# Editing a minibinder against 6-carboxy-5,6,7,8-tetrahydropterin synthase

The target is 6-carboxy-5,6,7,8-tetrahydropterin synthase from Bacillota.

Target sequence: MVALTYIFTFEAAHCLEGYAGDCAHLHGHSYRLEVTVKGPVQADGMVIDFAVLKTLVEESIINRVDHQYLNEVVSFVPTCENLLLWFWKELGAALKPYPHLVLERLVLWETSNARAEITREMESR

Starting binder: QRVIFPSLRGNTLFAVVEIEPGEFWQIILRREPDKIVLTIRIYKKDSTGRRYVKVETKTFEIPI

All structures and outcomes here are computed predictions, and none has been verified by measurement.

## Arg41Met

The Arg41Met variant has lower predicted affinity than the starting design. Arg41, on the binder's fourth strand, hydrogen-bonds to the backbone of target His67, which methionine only grazes. Binder Gln26 and Tyr43 also lose their hydrogen bonds to the target, so the cost may be spread over several polar links.

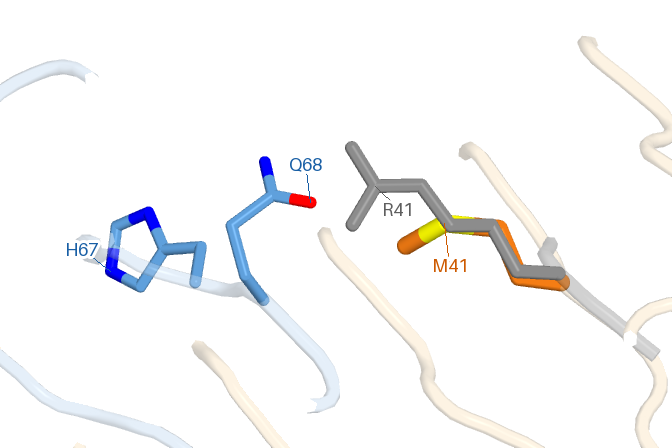
Arg41Met near target His67 and Gln68, with the old side chain gray, the new one orange and target residues blue. These views use one predicted model apiece and draw its polar contacts as dashes; the discussion ignores those that don't recur across predictions.

## Arg9Ala

Following Arg9Ala, predicted affinity falls sharply against the start, still the best design so far. Arg9, on the binder's first strand, lies against target Glu11 and forms salt bridges with both Glu11 and Asp66. Short, uncharged alanine hardly reaches Glu11, and leaving this acidic pair without its positive partner probably explains much of the drop.

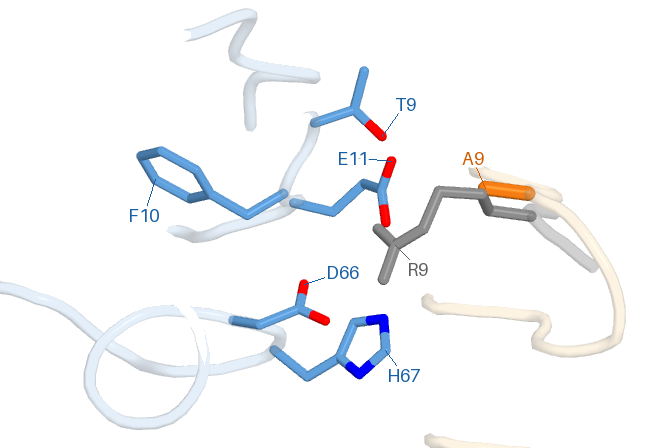
Arg9Ala with target Glu11, Asp66 and their neighbors.

## Phe24Ala

Where Phe24Ala is made, modelled affinity drops steeply. On the binder's third strand, the phenylalanine ring spans target Leu26 and Tyr69, while alanine reaches only the leucine. Binder Tyr43 and Tyr52 pick up contacts with that leucine, but Ile4 loses it and Arg50 lets go of target Asp22 and Cys23. The rearrangement seems a poor substitute for a large hydrophobic ring.

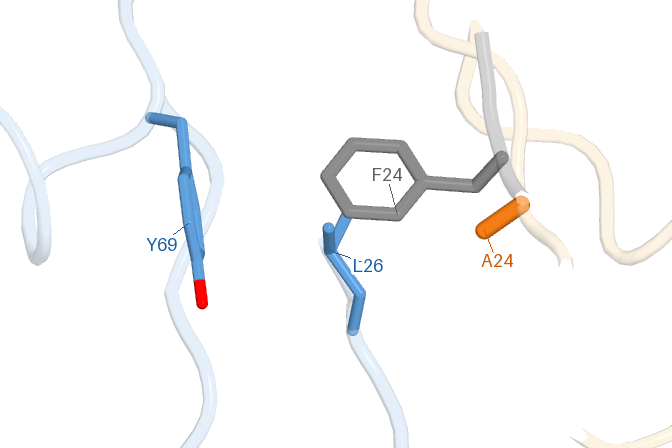
Phe24Ala with target Leu26 and Tyr69.

## Arg50Glu

With Arg50Glu, predicted affinity holds about level, and the edit is not kept. This binder loop residue loses its hydrogen bond to the backbone of target Ala20, but retains contact with Asp22 and a backbone-to-backbone bond with Cys23. Tolerating a charge reversal beside an aspartate suggests that the side chain contributes little.

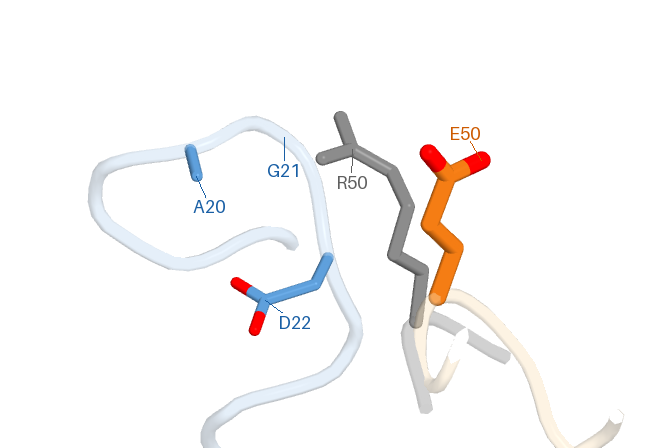
Arg50Glu with target Ala20, Gly21 and Asp22.

## Arg50Asn

The Arg50Asn variant roughly matches the best design so far in computed affinity. Asparagine gives up the bonds to target Ala20 and Cys23 and merely brushes Glu17, Gly21, Asp22 and Cys23. Even the loop's backbone bond appears dispensable.

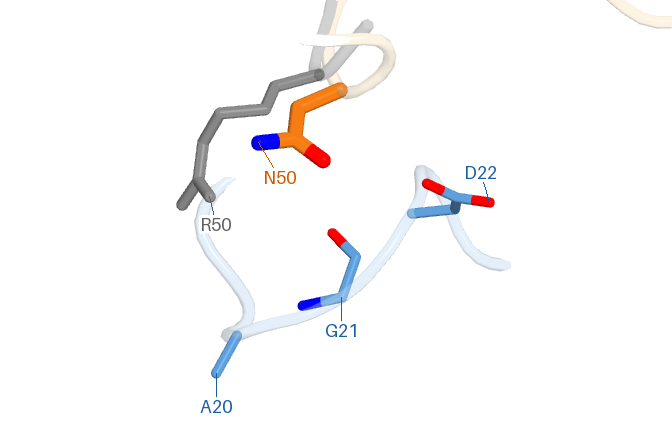
Arg50Asn beside target Ala20, Gly21 and Asp22.

## Phe5Ile

Predicted affinity decreases greatly after Phe5Ile. The ring, on the binder's first strand, covers target Glu11, Gly28, His29 and Ser30, and isoleucine misses Ser30. Although binder Ile4 gains target His27, binder Arg9, Phe14 and Val16 stop packing against target Glu11, Ala12 and Leu26, respectively. A flat ring probably fits over the glycine better than a branched side chain, letting its neighbors settle too.

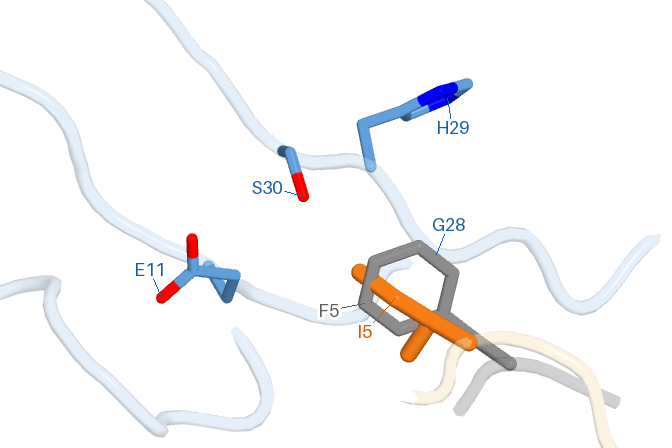
Phe5Ile with target Glu11, Gly28, His29 and Ser30.

## Arg9Trp

Where Arg9Trp is made, expected affinity plunges. Tryptophan rests on target Thr9, abandoning both salt bridges and the packing against Glu11. Binder Ser7 gains a hydrogen bond to that glutamate, but neither this nor aromatic bulk seems to replace arginine.

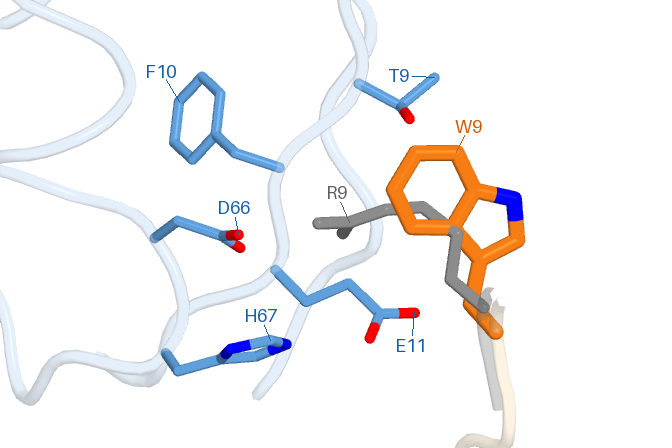
Arg9Trp with target Thr9, Glu11, Asp66 and nearby residues.

## Phe5Asn

As a result of Phe5Asn, predicted affinity falls a long way. Asparagine stays against target Gly28 and His29 and adds hydrogen bonds to the His29 backbone and Ser30, but loses Glu11. The same supporting contacts from binder Arg9, Phe14 and Val16 vanish as with isoleucine, again pointing to the importance of the ring's shape.

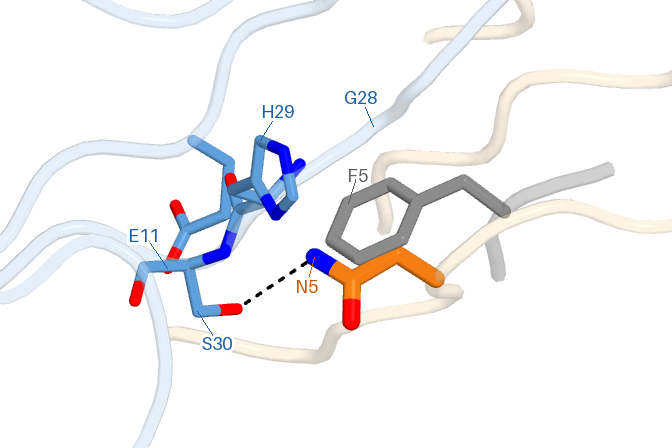
Phe5Asn beside target Glu11, Gly28, His29 and Ser30.

## Lys45Phe

The Lys45Phe variant is predicted to bind far more weakly than the best design so far. On the binder's fourth strand, lysine only skims target Cys23, and phenylalanine only skims Asp22. Binder Arg50 trades its backbone bond with Cys23 for a salt bridge with Asp22, and binder Ser7 bonds to target Glu11. These modest shifts do not explain so large a loss.

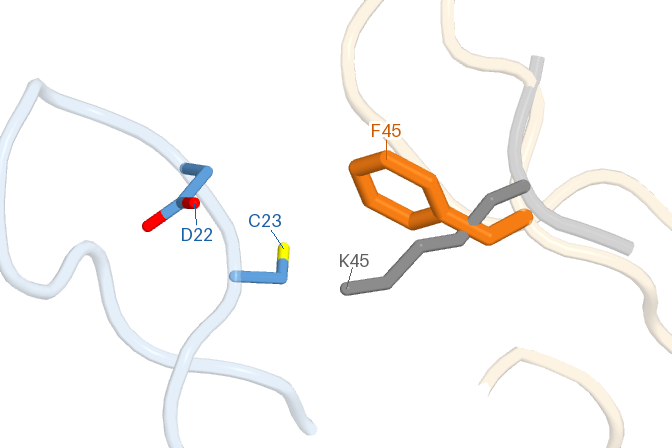
Lys45Phe with target Asp22 and Cys23.

## Arg9Gln

Following Arg9Gln, modelled affinity decreases. Glutamine still lies against target Glu11 and hydrogen-bonds to Ser30, while binder Ser7 bonds to Glu11, but both salt bridges are gone. Keeping the Glu11 packing may be why this costs less than alanine or tryptophan.

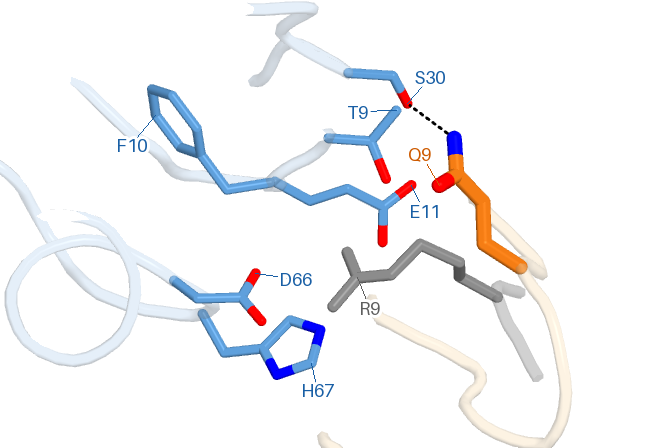
Arg9Gln with target Glu11, Ser30, Asp66 and their neighbors.

## Arg50Ile

Where Arg50Ile is made, predicted affinity is essentially preserved. Isoleucine keeps the backbone bond with target Cys23 and loses the Ala20 and Asp22 contacts. Charged, polar and hydrophobic residues thus fare similarly in this binder loop.

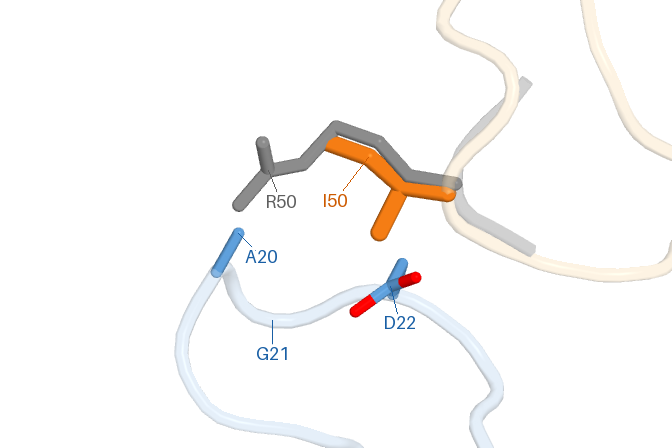
Arg50Ile with target Ala20, Gly21 and Asp22.

## Arg9Lys

As a result of Arg9Lys, computed affinity declines. Lysine packs against target Glu11 and hydrogen-bonds to the side chain and backbone of Thr9, yet forms neither salt bridge. Binder Phe5 loses its Glu11 contact as Ser7 gains a bond there. Positive charge alone seems insufficient: spanning both acids probably takes arginine's longer reach and broad guanidinium group.

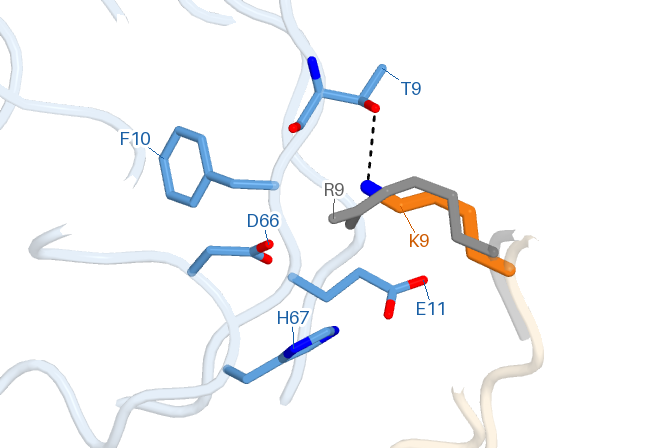
Arg9Lys with target Thr9, Glu11, Asp66 and nearby residues.

## Arg9His

The Arg9His variant has lower predicted affinity than the best design so far. Histidine hydrogen-bonds to target Thr9 and rests on Glu11, which again bonds to binder Ser7. Like glutamine and lysine, it keeps the packing without the salt bridges, which apparently limits the loss but cannot prevent it.

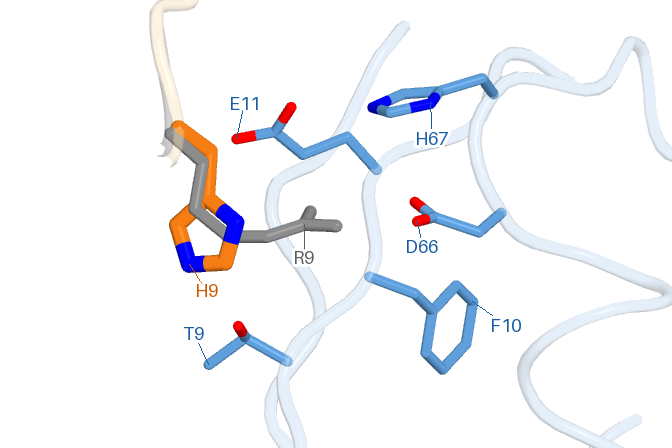
Arg9His beside target Thr9, Glu11, Asp66 and their neighbors.

## Ile28Lys

Expected affinity decreases after Ile28Lys. On the binder's third strand, isoleucine scarcely meets target His67, whereas lysine packs against it. Binder Gln26 and Arg41 also gain hydrogen bonds, to the target's Tyr69 backbone and Gln68 respectively. The added contacts do not account for the decline, though partly burying a charge might.

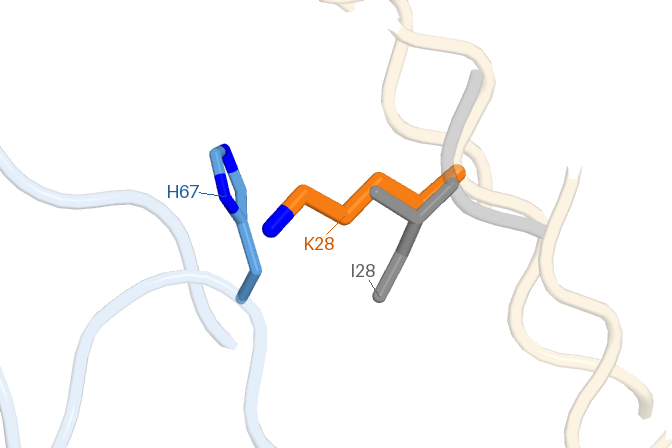
Ile28Lys with target His67.

## Pro6Ala

Where Pro6Ala is made, predicted affinity climbs, and this variant becomes the best design so far. Neither residue makes steady contact with the target from this spot on the binder's first strand. Nearby, however, binder Ile4 gains contact with target His27, and binder Ser7 hydrogen-bonds to target Ser30. Proline restricts the backbone and lacks an amide hydrogen, so removing it may let the strand lie more comfortably. Ala6 is carried forward.

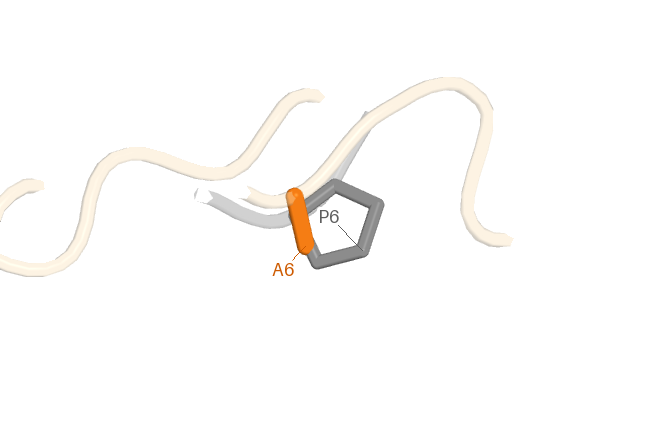
Pro6Ala, with no target residue close enough to be drawn.

## Tyr43His

As a result of Tyr43His, predicted affinity drops below that of the Pro6Ala design. Tyrosine, on the binder's fourth strand, packs against target Tyr69 and Glu72 and hydrogen-bonds to the glutamate. Histidine retains only Tyr69, probably because it is too short to serve both partners. Binder Tyr43 stays.

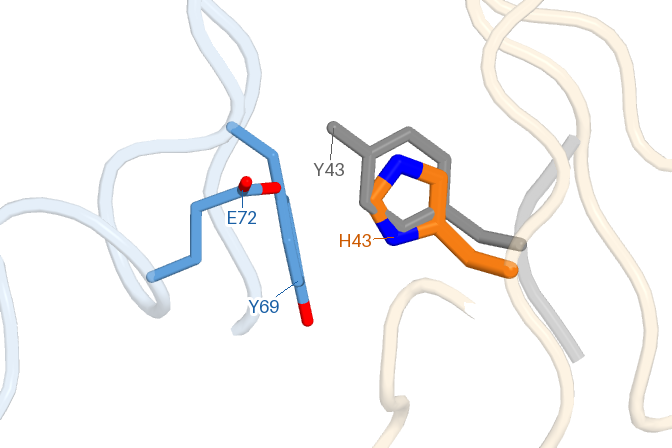
Tyr43His with target Tyr69 and Glu72.

## Gln26Leu

The Gln26Leu variant has higher predicted affinity than the best design so far. Glutamine, on the binder's third strand, touches target Tyr69 and hydrogen-bonds to the Gln68 backbone. Leucine gives up that bond and packs against both residues, while binder Ile28 settles onto target His67. Nonpolar cover seems worth more here than a hydrogen bond that must compete with water. The edit is kept alongside Pro6Ala.

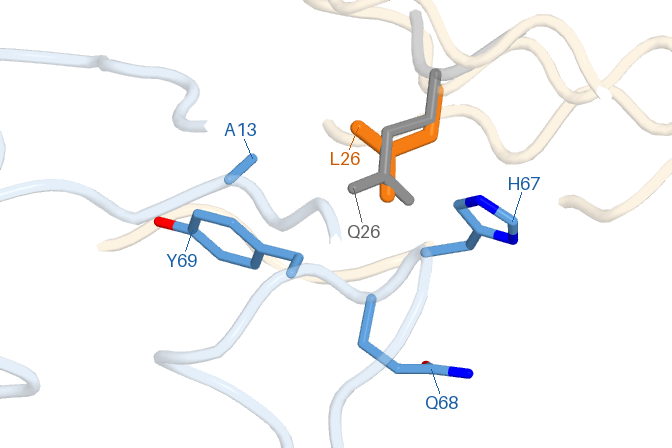
Gln26Leu with target Ala13, His67, Gln68 and Tyr69.

## Arg50Glu on the Pro6Ala/Gln26Leu design

Following Arg50Glu, modelled affinity stays about that of the best design so far, and arginine is retained. In this background, arginine's only steady contact is the backbone bond with target Cys23, which glutamate also makes.

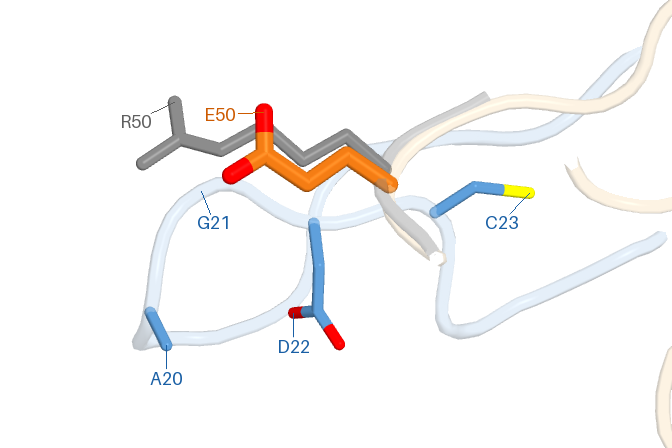
Arg50Glu with target Ala20, Gly21, Asp22 and Cys23.

## Arg50Lys

Where Arg50Lys is made, predicted affinity is little changed, and the edit is not kept. Lysine preserves the backbone bond with target Cys23 and adds contact with Asp22, to no evident benefit.

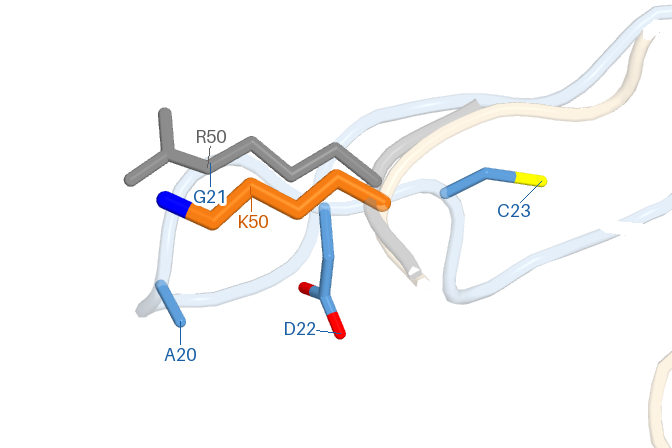
Arg50Lys beside target Ala20, Gly21, Asp22 and Cys23.

## The final design: Pro6Ala/Gln26Leu

The best design overall carries Pro6Ala/Gln26Leu. Its predicted affinity is far better than the start's, and its interface is modelled with confidence.

Final binder: QRVIFASLRGNTLFAVVEIEPGEFWLIILRREPDKIVLTIRIYKKDSTGRRYVKVETKTFEIPI

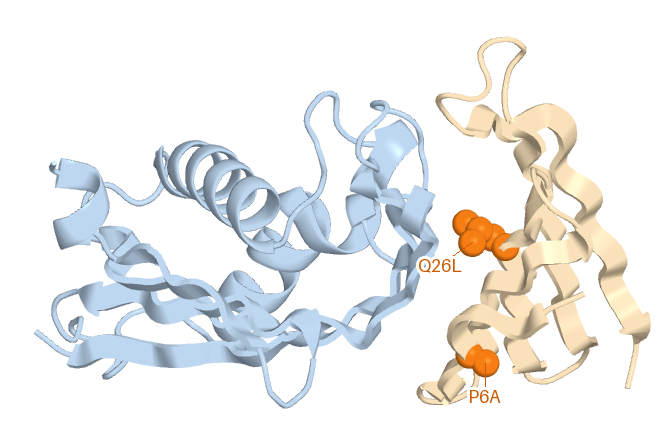
The final complex, with the target pale blue, the binder pale orange and the side chains changed by Pro6Ala/Gln26Leu as orange spheres.

## What this target wants from a binder

The predictions favor three binder anchors: arginine at position 9 to bridge target Glu11 and Asp66, phenylalanine at 5 to lie over target Gly28 through Ser30, and phenylalanine at 24 to span target Leu26 and Tyr69. In support, they favor Arg41 and Tyr43, whose side chains reach the target's His67 backbone and Glu72 with hydrogen bonds.

The predicted gains come from alanine in place of proline at binder position 6 and a hydrophobic leucine at 26, against target Gln68 and Tyr69. Binder position 50 accepts every residue tried and rewards none.

The predictions argue against replacing the anchors, even with something as similar as lysine for arginine, and against lysine at binder position 28 or phenylalanine at 45. They favor keeping the paired salt bridges and close hydrophobic packing over collecting extra hydrogen bonds.